Engineer: The target is a DsrE/DsrF-like family protein from Euzebya: MIASAALVLNAGSANEQTITALGLVERLVERGVTVRVFAHDEAAVLSAGTHPVARAVEGLIRKGVLGGPLQWIVETDASVALGVDGRQATGVIEGDHAELWGVVRDADLVLSVGVGS

The starting nanobody, numbered sequentially, is: QVQLVESGGGLVQAGGSLRLSCAASGRTVSLYTMGWFRQAQGKEREFVATIESYDGRTYYTNSVKGRFTISRDDATNTVYLQMNSLKPEDTAIYYCAALELPSGSGYSIYGGEIYWGQGTQVTVSS

Predicted complex (target, then binder):
Amino acid sequence: MIASAALVLNAGSANEQTITALGLVERLVERGVTVRVFAHDEAAVLSAGTHPVARAVEGLIRKGVLGGPLQWIVETDASVALGVDGRQATGVIEGDHAELWGVVRDADLVLSVGVGS
Amino acid sequence: QVQLVESGGGLVQAGGSLRLSCAASGRTVSLYTMGWFRQAQGKEREFVATIESYDGRTYYTNSVKGRFTISRDDATNTVYLQMNSLKPEDTAIYYCAALELPSGSGYSIYGGEIYWGQGTQVTVSS
């Protein structure tokens, strides 16, 4: 049984992969799995209020309060560079790149989702 | 499995410079997000710098910004940490680390491994 999962996201588009990843987060949270999302690069926009999926991200964070814990971490430098540091949804955590190493180290399972760089 | 060997540590006077090397074997460094960590006597290992795998973006802890530079040479499969304006507070064992985050479209699932080198001692005298 997996107790914790990390999702590392690098793409900011509302494509099938992003939607599927959000669905996976939801299912893991519903099963009581601790989930940490680290959104870096263009993925920093996913949780910003103007993005098409930001409402879904906010909804997942709220579900994590009632279910298994969910931390949605946005890499600060990416958020600032993309101009969305003031627009992150309620409950989003801003972290630096050191958080990526910790998120991966502490997870039972790591999922990397994105487009090829 | 990637294997990492650090070198270039030593004793240096405050204000001096030193370049650390991390020679990788087994896999190419471009497949990994690479990082440098350090551990001072009696302290926990702390993040110093990272270079992202494919795009080469670099990030630094605040205490080293402007003084340290991480870089990567794919031709020699080596990652570097150029350390300038060294301070006694930089004294530590420096570790190279590799984090596999598979690139490409779609999903990659793995067990979350970080690969570490043996470390190299840097001592900065006043």

Analyst: However plausible, the structures and binding effects here are computed, not measured.

Engineer: What does Asp55→Tyr + Ser105→Thr do? Binder Asp55 in CDR2 lies near the like-charged target Asp41, while Ser105 in CDR3 grazes target Gln17 and Gly114 through Gly116.

Analyst: Predicted binding is essentially unchanged, so the starting design stays. Tyr55 finds no lasting contact, and Thr105 remains peripheral.

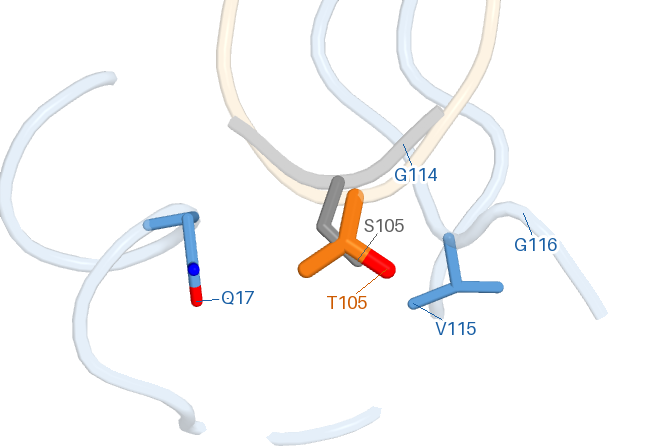
Ser105→Thr near target Gln17, Gly114, Val115 and Gly116, with the old side chain gray, the new orange and the target blue. Throughout, dashed lines are the polar contacts of just the one model drawn; the text goes by what most predictions agree on, which may be fewer bonds.

Engineer: And Met34→Val in CDR1, where methionine only brushes target Trp101?

Analyst: It outperforms in silico and is carried forward. Valine is equally marginal, but binder Thr50 replaces Glu52 in hydrogen bonding to target His97, and binder Tyr59 bonds to target Asp41. Position 34 usually faces a nanobody's core, so the effect is probably indirect.

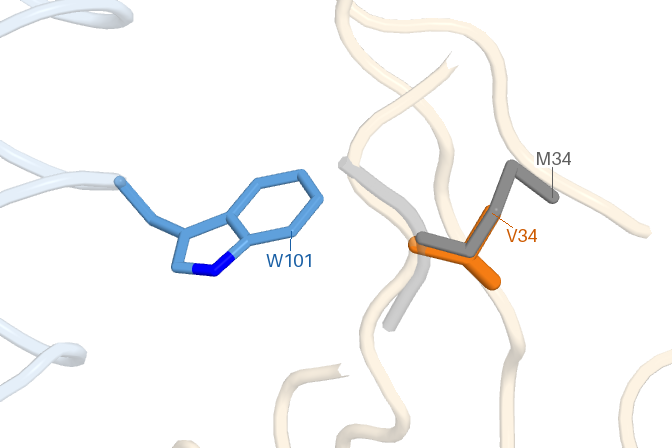
Met34→Val beside target Trp101.

Engineer: What about Gly112→Glu in CDR3? The glycine skims target Val104 and Val110.

Analyst: That is predicted to weaken binding greatly. Glutamate meets target Ala107 and Asp108, and binder Thr50 loses its bond to target His97. Crowding may be responsible, perhaps aggravated by the neighboring acid.

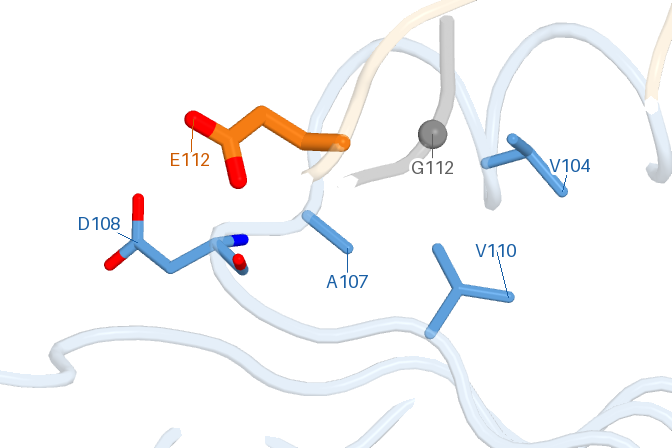
Gly112→Glu among target Val104, Ala107, Asp108 and Val110.

Engineer: Take Arg57→Lys + Ala97→Ile. Arg57 in CDR2 forms salt bridges with target Asp41 and Glu42, and Ala97 in CDR3 rests against target Trp101.

Analyst: The mutant underperforms badly in silico, with no reliable binding arrangement. Isoleucine might crowd the tryptophan, or lysine might bridge less well, but the two cannot be separated.

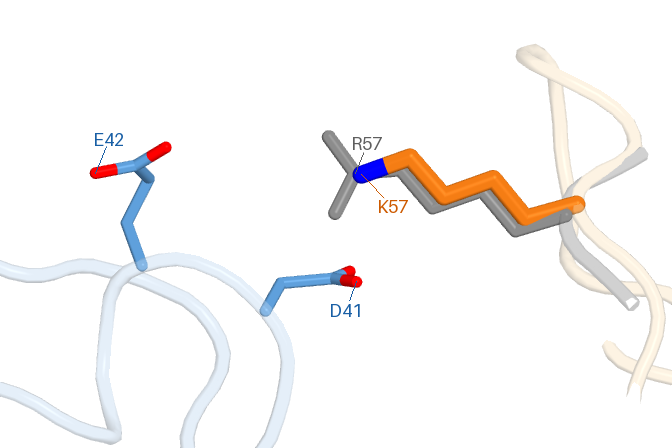
Arg57→Lys near target Asp41 and Glu42.

Engineer: How does Val34→Trp fare, given valine's faint contact with target Trp101?

Analyst: It is predicted to weaken binding. The new ring hardly reaches the target, and binder Thr50 loses its hydrogen bonds to target His97 and Trp101. With valine ahead of both methionine and tryptophan, a compact residue seems preferable.

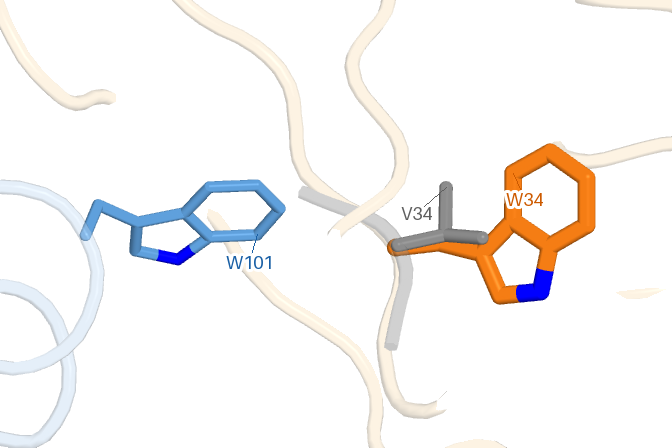
Val34→Trp beside target Trp101.

Engineer: Consider Tyr107→Arg in CDR3. The tyrosine hydrogen bonds to the backbone of target Gln17 and lies against that residue, Thr20, Leu111 and Val113.

Analyst: This underperforms in silico. Arginine makes just a backbone bond to target Ser112, while binder Gly106 and Ser108 lose their backbone pairing. A flexible, charged chain probably covers this partly hydrophobic patch poorly.

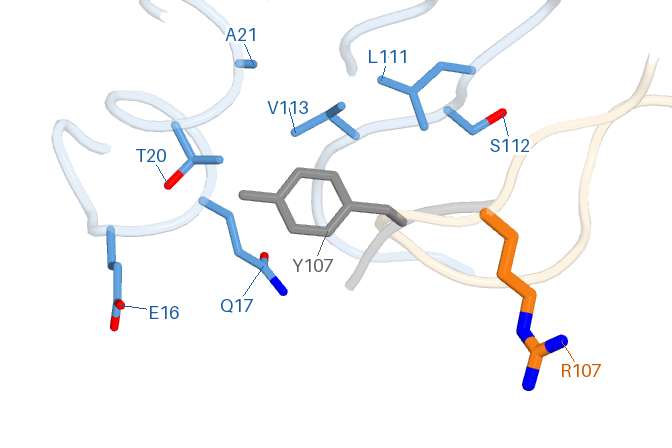
Tyr107→Arg near target Gln17, Thr20, Leu111 and Val113.

Engineer: And Ser103→Tyr, where the CDR3 serine has no consistent target contact?

Analyst: It is predicted to strengthen binding and joins Val34 in the best design so far. Tyrosine nestles against target Val8, Asn10 and Ser112 through Val115, and hydrogen bonds to target His40. Its ring apparently fills space that serine left empty.

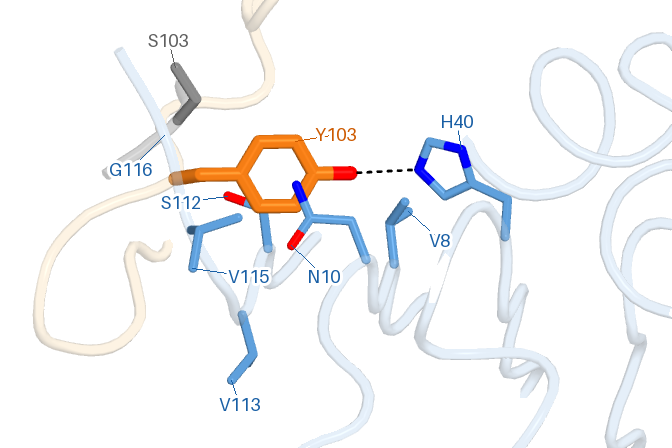
Ser103→Tyr among target Val8, Asn10, His40, Ser112, Val113 and Val115.

Engineer: What happens with Thr50→Ser + Tyr103→Ser? Thr50 in CDR2 hydrogen bonds to target His97 and Trp101, and Tyr103 occupies the site just described.

Analyst: The pair is predicted to weaken binding sharply. Ser50 only grazes those rings, and Ser103 loses the tyrosine's contacts. Undoing the previous gain probably contributes, though Ser50's share is unknown.

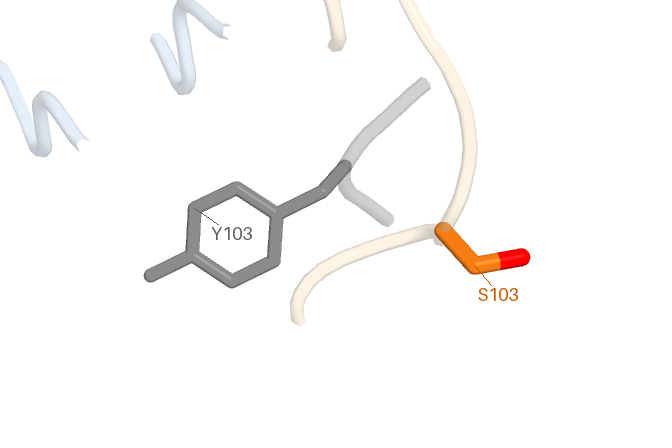
Tyr103→Ser, with the old binder overlaid on the new pose and no target residue close enough to draw.

Engineer: Is Gly111→Asn any different? This CDR3 glycine lightly touches target Ala107, Asp108 and Val110.

Analyst: It also underperforms in silico, though less severely. Asparagine adds no firm contact, and binder Thr50 loses its bonds to target His97 and Trp101. Local contacts do not explain this, but the loop may need glycine's flexibility.

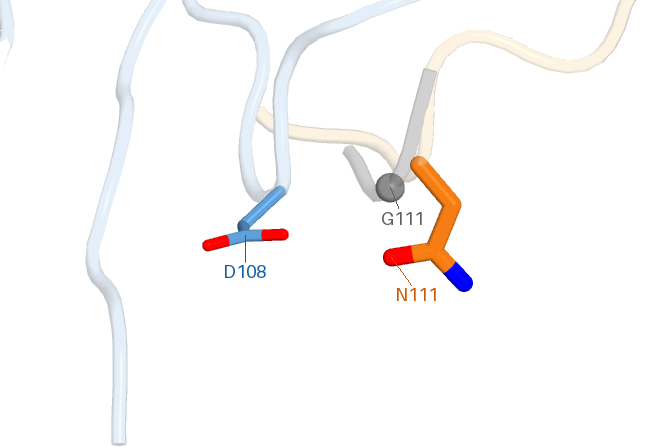
Gly111→Asn near target Asp108.

Engineer: Next is Gly35→Gln + Ile114→Glu. Gly35 in CDR1 skims target Trp101, while Ile114 in CDR3 sits against target Trp101, Val104 and Arg105.

Analyst: Together they are predicted to weaken binding severely, and no dependable pose emerges. Glutamine could crowd the tryptophan, or glutamate could put charge on a largely nonpolar contact.

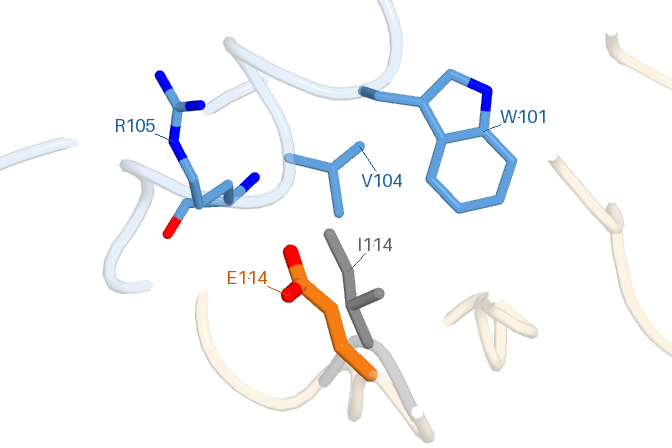
Ile114→Glu overlaid on the earlier pose, beside target Trp101, Val104 and Arg105.

Engineer: What of Tyr110→Phe? This CDR3 tyrosine leans on target Val110 and pairs with its backbone.

Analyst: The mutant performs about equally in silico and is not adopted. Phenylalanine preserves both interactions, suggesting the hydroxyl is dispensable.

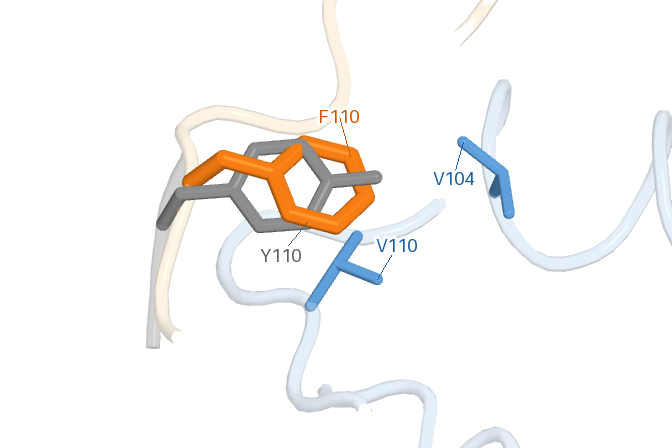
Tyr110→Phe near target Val104 and Val110.

Engineer: And Gly112→Thr, again at the glycine skimming target Val104 and Val110?

Analyst: It underperforms by a wide margin in silico. Threonine hydrogen bonds to the backbone of target Val104 and Ala107, yet binder Thr50 again loses its bond to target His97. Since acidic and neutral replacements both suffer, limited room or backbone geometry is likelier than charge alone.

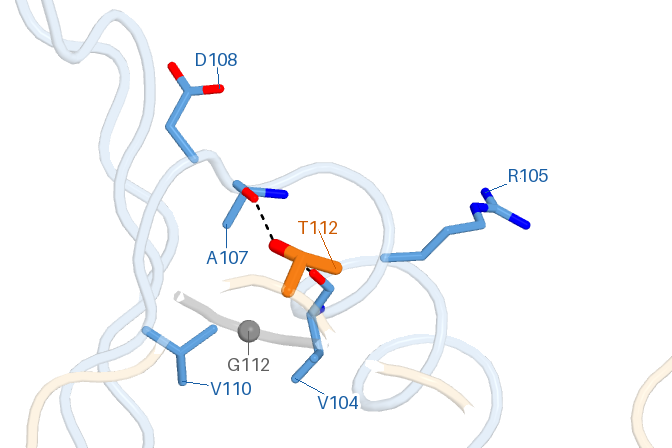
Gly112→Thr among target Val104, Arg105, Ala107, Asp108 and Val110.

Engineer: How about Leu99→Asp + Tyr107→Leu in CDR3? Leu99 contacts target Trp101 and Val104, and Tyr107 covers target Thr20, Leu111 and Val113.

Analyst: That combination is predicted to weaken binding markedly. Asp99 loses target Val104, and Leu107 loses target Thr20. Charge beside a hydrophobic surface and reduced coverage are both plausible causes.

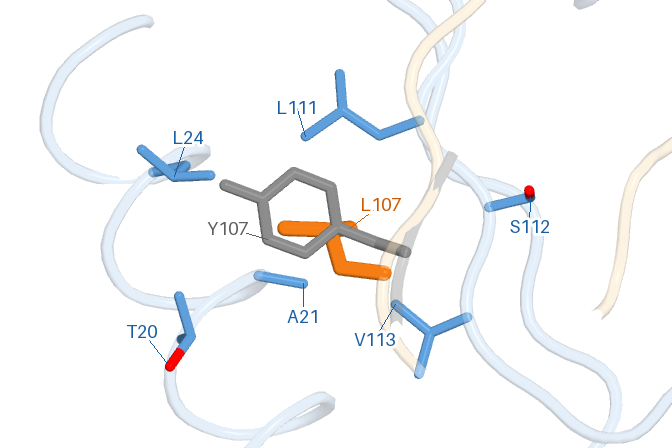
Tyr107→Leu near target Thr20, Leu111 and Val113.

Engineer: Then Ser105→His + Tyr110→Leu? Ser105's backbone bonds to target Gln17, and Tyr110 pairs with target Val110.

Analyst: Predicted binding holds roughly level, so neither substitution is kept. Both residues lose those contacts, while binder Gly104 gains a backbone bond to target Gly114, which may compensate.

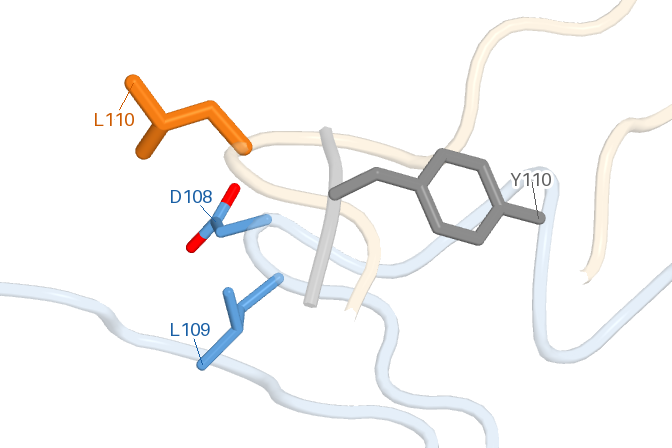
Tyr110→Leu near target Asp108 and Leu109, with the old binder overlaid on the new pose.

Engineer: What does Thr33→Glu + Glu113→Lys do? Thr33 in CDR1 rests on target Trp101, whereas Glu113 in CDR3 has no stable partner.

Analyst: It outperforms the best design so far in silico, and both substitutions are kept. Glu33 touches and hydrogen bonds to target His97 and Trp101, while Lys113 remains unengaged. The pose shifts, bringing framework Phe37 and Arg45 to target Arg105. A carboxylate suits those rings' NH groups, but neither substitution is tested alone.

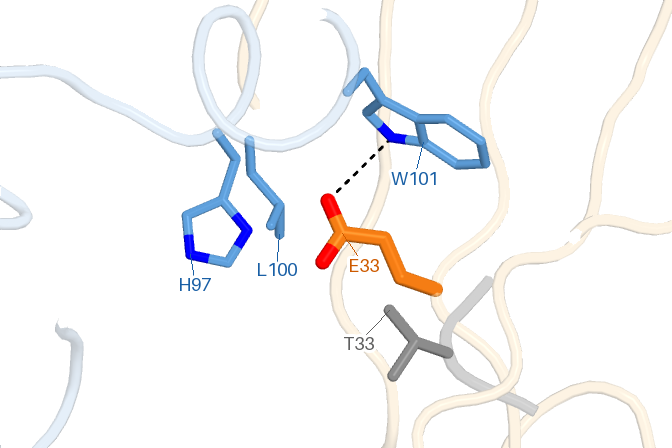
Thr33→Glu near target His97, Leu100 and Trp101.

Engineer: And Tyr59→Asn + Ala98→Asp? Tyr59 in CDR2 hydrogen bonds to target Glu75 and lies against target Asp96 and His97. Ala98 in CDR3 just brushes target Trp101.

Analyst: They are predicted to weaken binding substantially. Asn59 retains only target His97, and Asp98 gains nothing. Shorter reach or a poorly accommodated charge could be responsible.

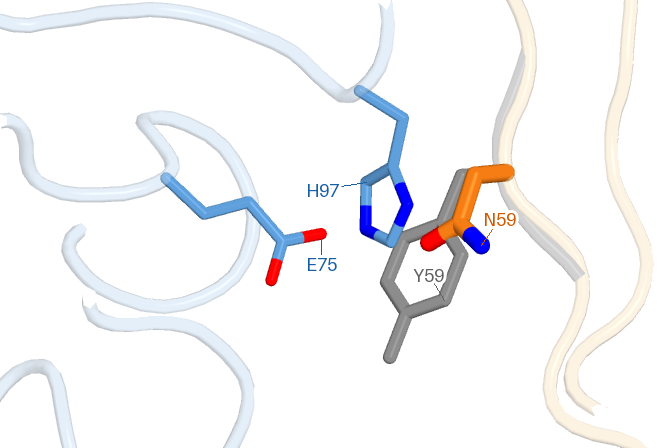
Tyr59→Asn near target Glu75 and His97, with the old binder overlaid on the new pose.

Engineer: Which design is best overall?

Analyst: The one carrying Thr33→Glu + Met34→Val + Ser103→Tyr + Glu113→Lys, which far outperforms the start in silico: QVQLVESGGGLVQAGGSLRLSCAASGRTVSLYEVGWFRQAQGKEREFVATIESYDGRTYYTNSVKGRFTISRDDATNTVYLQMNSLKPEDTAIYYCAALELPYGSGYSIYGGKIYWGQGTQVTVSS

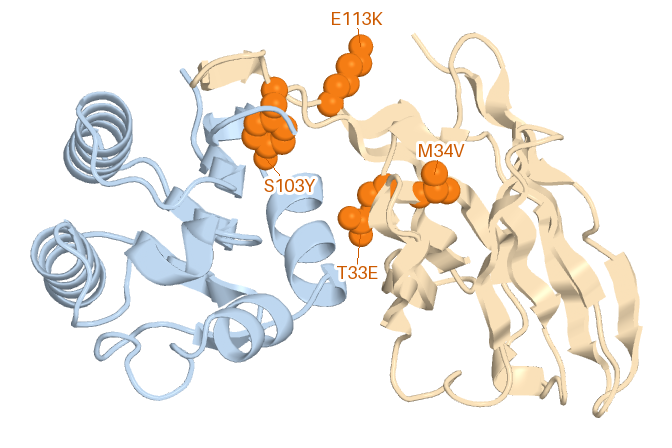
The final complex, with the target pale blue, the binder pale orange and the changed side chains as orange spheres.

Engineer: What does this target want from a binder?

Analyst: The predictions favor surrounding target Trp101 with nonpolar binder residues Phe37, Phe47, Ala97, Leu99 and Ile114, plus hydrogen bonding from Glu33 and Thr50. Binder Tyr59 spans target His97 and Glu75.

Along the target's Val110 to Gly116 stretch, they favor CDR3 backbone pairing, with aromatic side chains at binder positions 103 and 107. Binder position 34 does best compact, and 111 and 112 as glycine, while 105 and 110 seem tolerant.

They disfavor bulk at 34, arginine at 107 and side chains on those glycines. Added bulk at 35 or 97 and acids at 98, 99 or 114 also look risky, though that evidence comes only from paired substitutions.